# Designing a minibinder against the copper-sensing repressor CsoR

A phenylalanine sits midway along the binding site on the copper-sensing transcriptional repressor CsoR, its aromatic ring set in a largely helical surface among arginines, a lysine and aliphatic side chains. The binder is a 93-residue miniprotein that meets this surface with its first two helices. Every structure and every effect on binding described here comes from computational prediction, not from measurement.

Target sequence: MTTASEEEIRKVVNRLKRARGQLSAVIDAMETEADCRDVVIQLAAVGKAIDRAGFAVISTALRTCVSSDEQTDEDAPTLAELEKLFLTLA

Starting binder sequence: MSREEALRAFISHAEEGEREIVEIEKASKGSKDPERIARIINAAVDRFESELKEVLELADPDDPLAIEARVVLDRLRRVRRRVNRYVERRARS

Backbone model:
Amino acid sequence: MTTASEEEIRKVVNRLKRARGQLSAVIDAMETEADCRDVVIQLAAVGKAIDRAGFAVISTALRTCVSSDEQTDEDAPTLAELEKLFLTLA
Amino acid sequence: MSREEALRAFISHAEEGEREIVEIEKASKGSKDPERIARIINAAVDRFESELKEVLELADPDDPLAIEARVVLDRLRRVRRRVNRYVERRARS
Repeated sequence: MTTASEEEIRKVVNRLKRARGQLSAVIDAMETEADCRDVVIQLAAVGKAIDRAGFAVISTALRTCVSSDEQTDEDAPTLAELEKLFLTLA
Repeated sequence: MSREEALRAFISHAEEGEREIVEIEKASKGSKDPERIARIINAAVDRFESELKEVLELADPDDPLAIEARVVLDRLRRVRRRVNRYVERRARS
């Protein structure tokens, strides 16, 4: 796992770390009674960041699934399962 | 985070999504199941369009953010058209 797969995982992790920081800021703002308009908008942005991290995971799996004749990882999801996961996230 | 910064983040997230869709499209050329791939891409386009329409409802029509959102929206619609034409071609062969 020292190729494009490793880079894709790093991208997802970084997106999740960014979302975690943003969520922490939302929690702090709610605890200090900050302007609720700012909090609602910030929370919505956190939701989109998490959604994009989820899509990046699915996208990486999709590209791997369609690019390889032989997938030896029995735990790897099929294309049908990836479709179902994406539609569930929607 | 200001309102403008939050709205810009929505647009940025849609752009990230579009790039992922394009990468799926490229990797999937010649796939054994082009119809399923098209369903996945179309579902993603539908979701990202909905998010951008929310931005357009929140932004002033003259706001540069509204212009940016429409540009990304147009690109997503072109992806949908391209994917659908590809599936049509595969169905005829």

Each trial mutates the baseline, meaning the best binder so far, and is compared with it.

## Trial 1

With M1F, E20D and E51T, the design ranks far higher than the start. Binder Met1, in the N-terminal loop, touched only the target's Gln42; phenylalanine also reaches Gln22 and Val26 and adds a backbone hydrogen bond to Gln42. In helix 1, the shorter Asp20 exchanges salt bridges to the target's Arg15 and Arg63 for one to Arg52. In helix 2, Thr51 removes a negative charge near the target's Asp51, while binder Glu54 takes over the salt bridge to the target's Lys48. Broader burial and reduced repulsion may both contribute, and all three mutations enter the baseline.

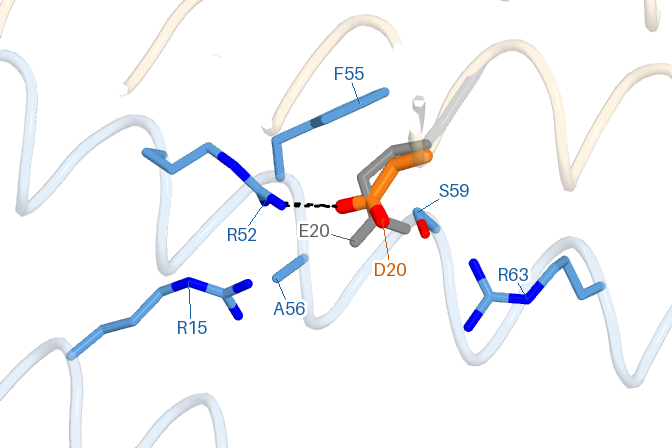
E20D with the target's Arg15, Arg52, Phe55, Ser59 and Arg63; in the close-ups, the old side chain is gray, the new one orange and the target's residues blue. Each close-up shows one of several predicted models, with close polar atoms joined by dashes; the discussion ignores those that don't recur across predictions.

## Trial 2

F10M and R36Q weaken the modelled interaction and are dropped. In binder helix 1, Met10 meets the same target residues as phenylalanine did (Ala44, Ala45 and Lys48), though a flexible chain may cover them less well than a flat ring. In helix 2, Gln36 turns a salt bridge with the target's Glu83 into a hydrogen bond and loses Ala80. This trial cannot separate the two effects.

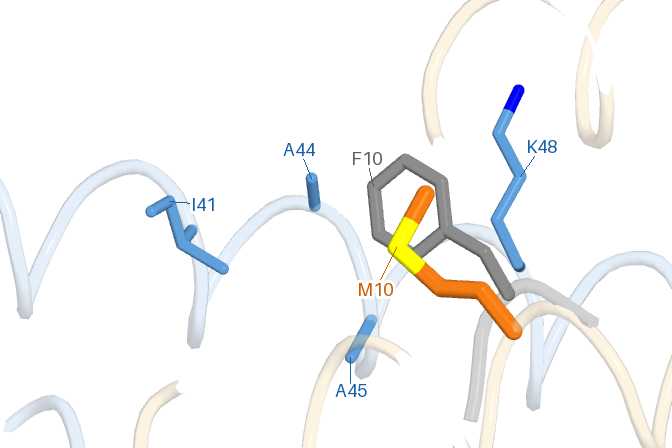
F10M beside the target's Ile41, Ala44, Ala45 and Lys48.

## Trial 3

The combination D20I, A27V and L58I ranks far lower and is discarded. Binder Ile20 still lies against the target's Phe55 but loses Ser59 and the Arg52 salt bridge. Removing an acid from this basic neighbourhood is a plausible cause. Binder Val27 keeps alanine's contact with the target's Arg63, and Ile58 only grazes the target's Ile41. Elsewhere, binder Phe1 loses the target's Val26.

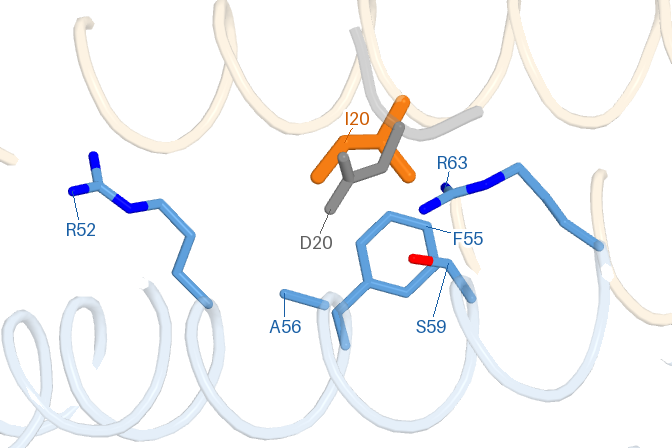
D20I with the target's Arg52, Phe55, Ser59 and Arg63.

## Trial 4

The modelled interaction gets stronger with E23L and F48Y, and both are carried forward. In binder helix 1, Glu23 hardly reached the target's Arg63, whereas leucine rests against it; an arginine's long hydrocarbon stem can serve as a nonpolar partner. In helix 2, Tyr48 preserves the aromatic contact with the target's Phe55, which binder Ile24 now also touches. Either mutation could account for the gain.

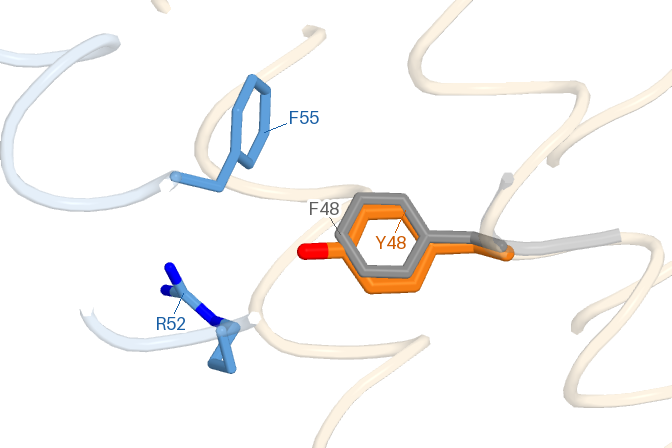
F48Y beside the target's Arg52 and Phe55.

## Trial 5

F1Y, S28H and R36Q together rank far lower, so the baseline stands. Binder Tyr1 keeps the target's Gln22 and Gln42 but loses Val26, perhaps because a hydroxyl suits that nonpolar spot poorly. Binder His28 gains the target's Leu79 and a hydrogen bond to the Leu62 backbone, while Gln36 again forfeits the Glu83 salt bridge. Added contacts do not guarantee a better design.

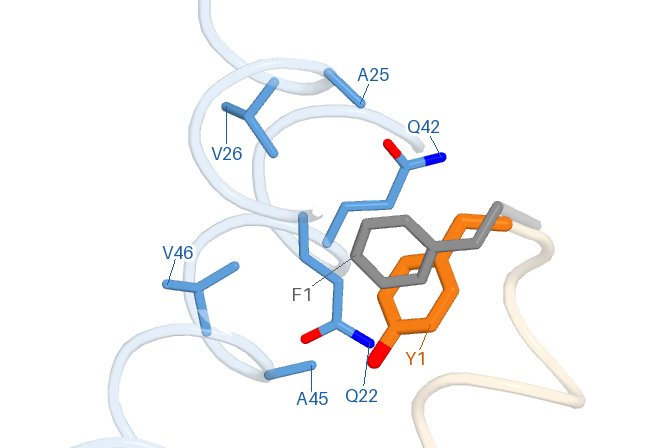
F1Y among the target's Gln22, Ala25, Val26 and Gln42.

## Trial 6

I24L, I37V and A44N make the modelled interaction much weaker, and none is kept. Binder Leu24 shifts from the target's Phe55 and Ser59 toward Leu62 and Val66, and the shorter Val37 only skims the target's Leu79. Binder Asn44 places a polar amide against the target's Phe55 and Phe86, and binder Tyr48 loses Phe55. Poorer nonpolar coverage of that ring is a likely explanation.

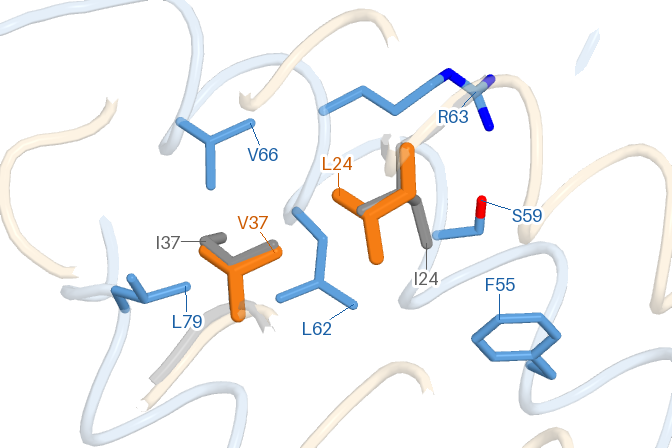
I24L and I37V with the target's Phe55, Ser59, Leu62, Val66 and Leu79.

## Trial 7

H13D and G17A, both in helix 1, leave the ranking essentially unchanged and are not adopted. Binder Asp13 retains the target's Arg52 but gives up histidine's contacts with Lys48 and Ala49. The new methyl of binder Ala17 reaches the target's Phe55, while binder Asp20, Ile24 and Tyr48 lose it. Gains and losses may cancel.

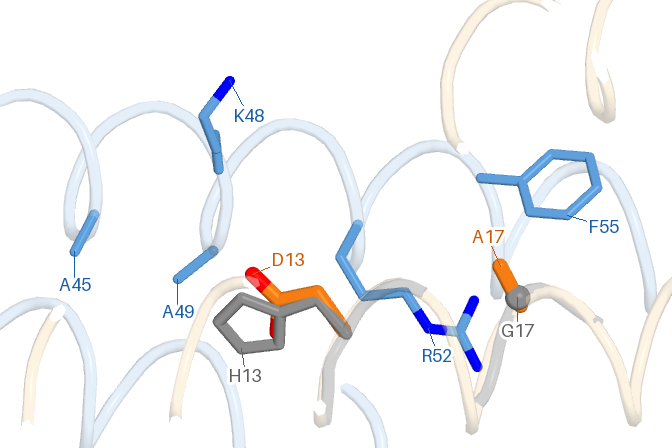
H13D and G17A with the target's Lys48, Ala49, Arg52 and Phe55.

## Trial 8

With A6T and L23W, the design ranks far lower and is set aside. Binder Thr6, in helix 1, keeps the target's Ile41 but loses Gln42, and binder Arg3 loses Ile41. Binder Trp23 meets the target's Arg63, just as leucine did. Both side chains are larger than those they replace, so crowding is possible, although the contacts do not establish it.

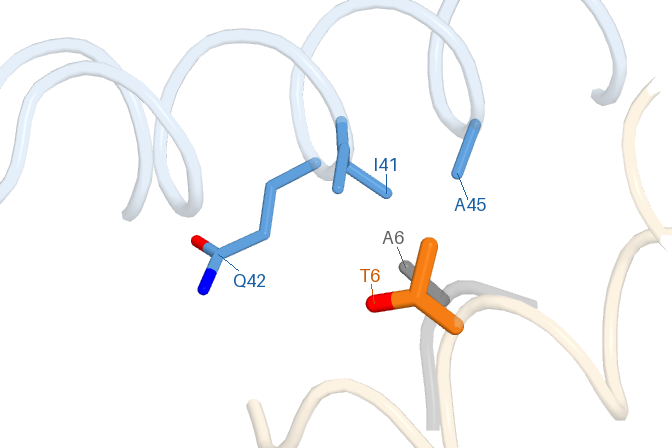
A6T beside the target's Ile41, Gln42 and Ala45.

## Trial 9

The modelled interaction is about the same after S28G and A43L, and the baseline is retained. Binder Gly28, lacking a side chain, largely withdraws from the target's Val66. In helix 2, Leu43 extends alanine's contact with the target's Phe86 to Leu87. There seems to be room for a longer side chain here, though the pair brings no net benefit.

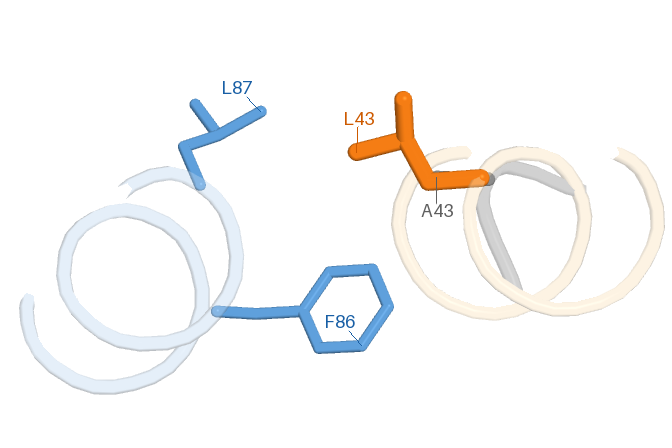
A43L against the target's Phe86 and Leu87.

## Trial 10

H13D, R36Q and I37V rank level with the baseline and are not carried forward. Binder Asp13 again touches only the target's Arg52, Gln36 hydrogen-bonds to the target's Glu83, and Val37 keeps the target's Leu79. Unless Asp13 compensates for them, R36Q and I37V cost little, which suggests that the accompanying mutations drove the losses in trials 2, 5 and 6.

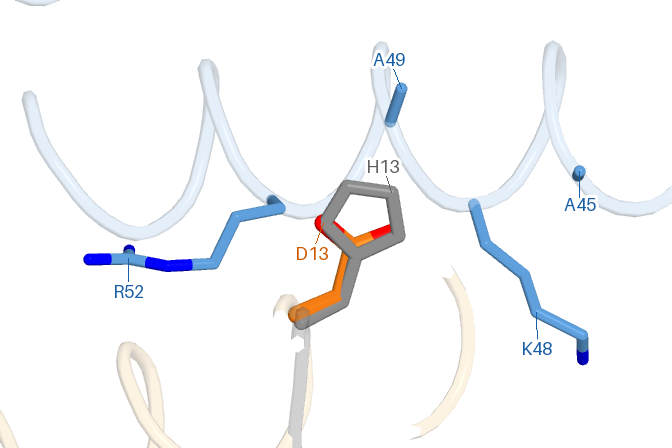
H13D with the target's Lys48, Ala49 and Arg52.

## Trial 11

Pairing I37V with R39D weakens the modelled interaction, so neither is kept. Binder Val37 still touches the target's Leu79. At position 39 of helix 2, however, a salt bridge to the target's Glu83 gives way to two neighbouring negative charges. Since I37V appeared tolerable in trial 10, this repulsion is the likelier cause.

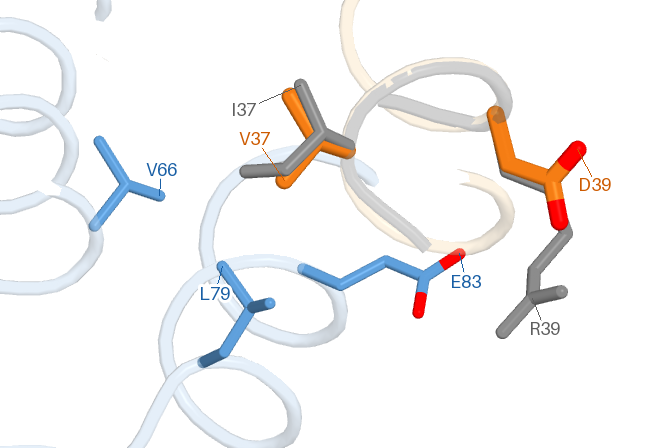
I37V and R39D with the target's Val66, Leu79 and Glu83.

## Trial 12

F10L, G17I and L23W rank far lower and are rejected. Binder Leu10 retains the target's Ala44, Ala45 and Lys48, and Trp23 retains the target's Arg63. Ile17 fills the space beside the target's Arg52 and Phe55, but binder His13 loses its contact with Arg52, and Glu16 its backbone hydrogen bond there. The added bulk may displace helix 1, outweighing a new salt bridge from binder Arg3 to the target's Asp38.

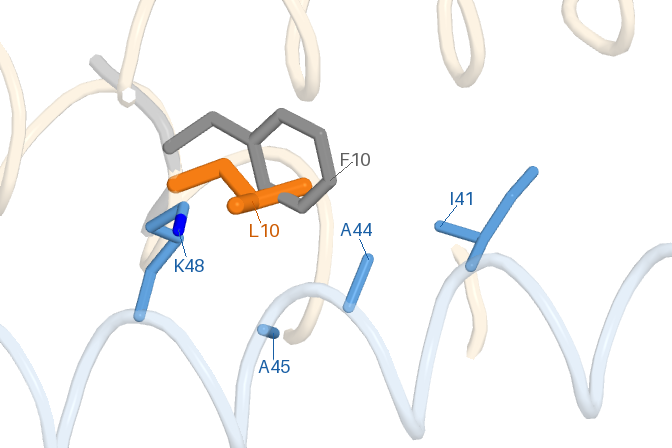
F10L beside the target's Ile41, Ala44, Ala45 and Lys48.

## Trial 13

The modelled interaction gets weaker with H13E and Y48F, leaving the baseline in place. Binder Glu13 keeps the target's Lys48, Ala49 and Arg52, and Phe48 keeps the target's Phe55, so the contacts do not explain the decline. Together with trial 4, the result hints that tyrosine is preferable at binder position 48, although neither trial isolates it.

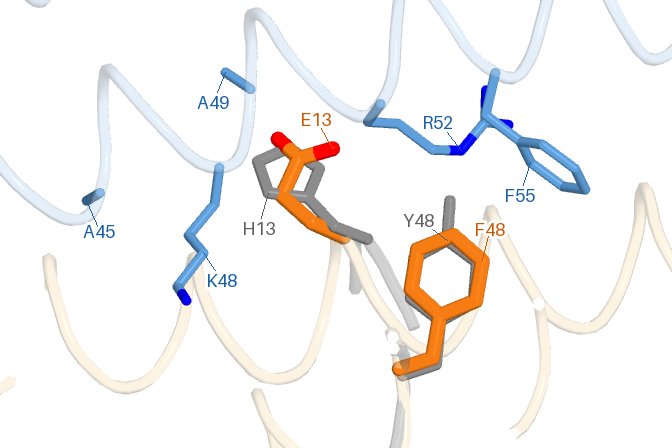
H13E and Y48F with the target's Lys48, Ala49, Arg52 and Phe55.

## Trial 14

A9S, E16S and A43Q rank higher, and all three join the baseline. In binder helix 1, Ser9 just brushes the target's Ala45, and Ser16 replaces glutamate's salt bridges to the target's Arg15 and Arg52 with hydrogen bonds. In helix 2, Gln43 spans the target's Phe86 and Leu87. Binder Phe1 also gains the target's Ala25 and Ala45, and binder Tyr48 gains Arg52. Leu43 made the same contacts as Gln43 in a trial without net gain, so the benefit may instead come from helix 1 seating more closely.

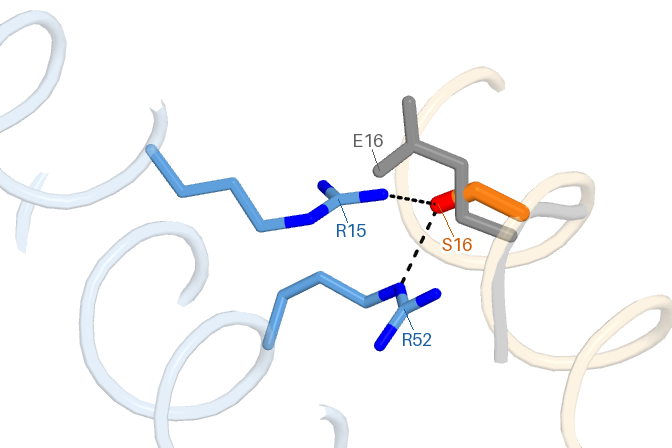
E16S with the target's Arg15 and Arg52.

## Trial 15

The design carrying F1L, L7M and S28T ranks lower and is not retained. Binder Leu1 holds only the target's Gln42, giving up the ring's contacts with Gln22, Ala25, Val26 and Ala45. Binder Met7 loses leucine's contact with the target's Ile41. Thr28 sits more firmly against the target's Val66, but apparently cannot offset the lost burial at the binder's N-terminus.

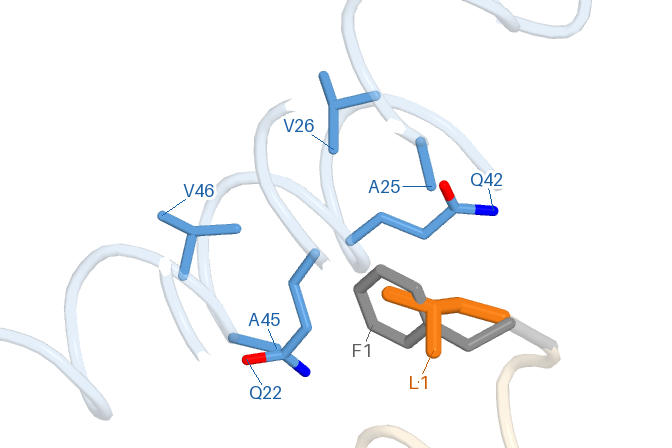
F1L among the target's Gln22, Ala25, Val26, Gln42 and Ala45.

## Trial 16

After A6V, I21L and I37Q, the modelled interaction is far weaker, and the mutations are abandoned. The binder can no longer be placed reliably, so its new contacts are unknown. The original residues touched the target's Ile41, Phe55 and Leu79, respectively. Enlarging the first, reshaping the second or making the third polar could each disturb a nonpolar contact.

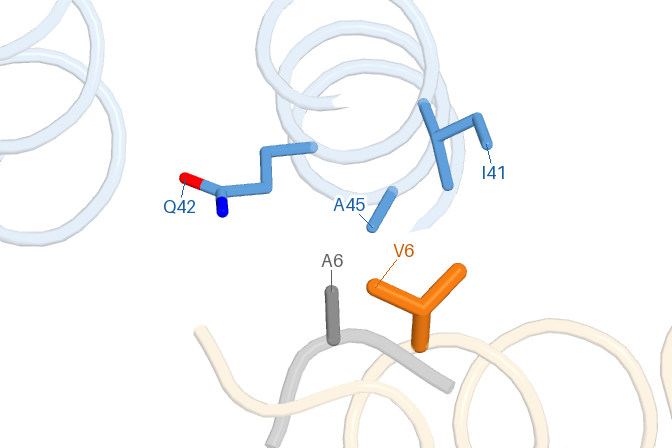
A6V with the target's Ile41, Gln42 and Ala45.

## Trial 17

F10L, R47F and T51L rank far lower and are discarded. Here too the binder's position is too uncertain for contacts to be read. In the baseline, binder Arg47 hydrogen-bonds to the backbone of the target's Phe86 and Leu89, which a phenylalanine side chain cannot do. Binder Phe10 and Thr51 both adjoin the target's Lys48, so that region may also be disturbed.

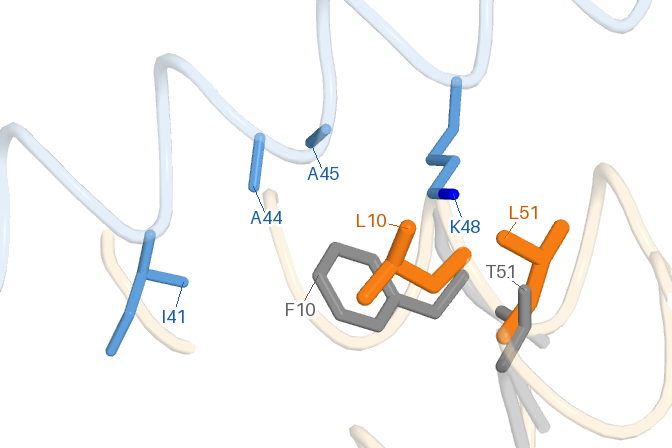
F10L and T51L with the target's Ala44, Ala45 and Lys48.

## Trial 18

D20E, R39Y and Y48Q greatly weaken the modelled interaction, and the baseline stays. Binder Glu20 pairs with the target's Arg63 instead of Arg52, and Tyr39 loses the salt bridge to the target's Glu83. Binder Gln48 hydrogen-bonds to the target's Arg52 but leaves Phe55. Any of these exchanges could contribute to the loss.

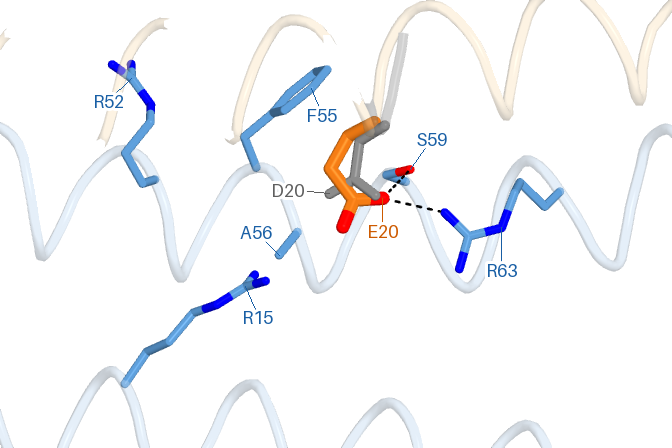
D20E with the target's Arg52, Phe55, Ser59 and Arg63.

## The final design

The best design is that of trial 14, which carries M1F, A9S, E16S, E20D, E23L, A43Q, F48Y and E51T. It ranks far higher than the start, and its interface is predicted with confidence.

Final binder sequence: FSREEALRSFISHAESGERDIVLIEKASKGSKDPERIARIINQAVDRYESTLKEVLELADPDDPLAIEARVVLDRLRRVRRRVNRYVERRARS

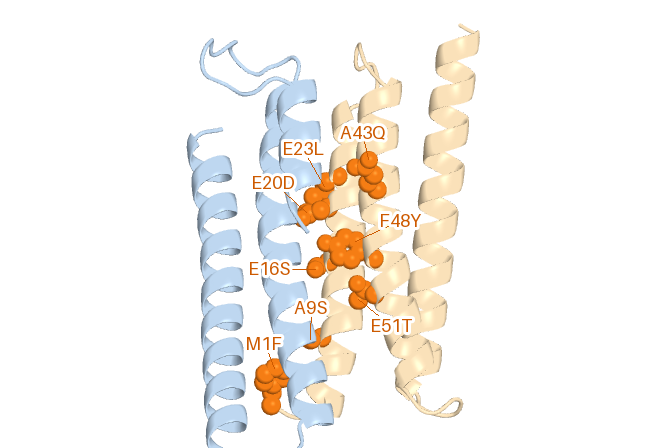
The whole final complex, with the target pale blue, the binder pale orange and side chains that differ from the start as orange spheres.

## What CsoR wants from a binder

Because mutations were tested in groups, each preference is an inference. The predictions favor nonpolar cover for the target's Phe55, supplied by binder Ile21, Ile24, Ala44 and an aromatic residue at position 48, preferably tyrosine. At the other end of helix 1, they favor phenylalanine at binder position 1, spanning the target's Gln22, Ala25, Val26, Gln42 and Ala45, and at position 10, over Ala44, Ala45 and Lys48. A small residue at binder position 6 and leucine at 7 suit the target's Ile41.

Around the target's Arg52, the predictions favor short polar side chains: serine at binder position 16 and aspartate at 20. Leucine at 23 suits the target's Arg63, and neutral threonine at 51 avoids repelling the target's Asp51. Arginines at binder positions 39 and 47 serve the target's Glu83 and C-terminal backbone, respectively, while positions 13, 36 and 43 appear more tolerant.

The changes to avoid, on these predictions, are an acid facing the target's Glu83, loss of the binder's rings at positions 1, 10 or 48, and extra bulk at 6 or 23, or more than a methyl at 17.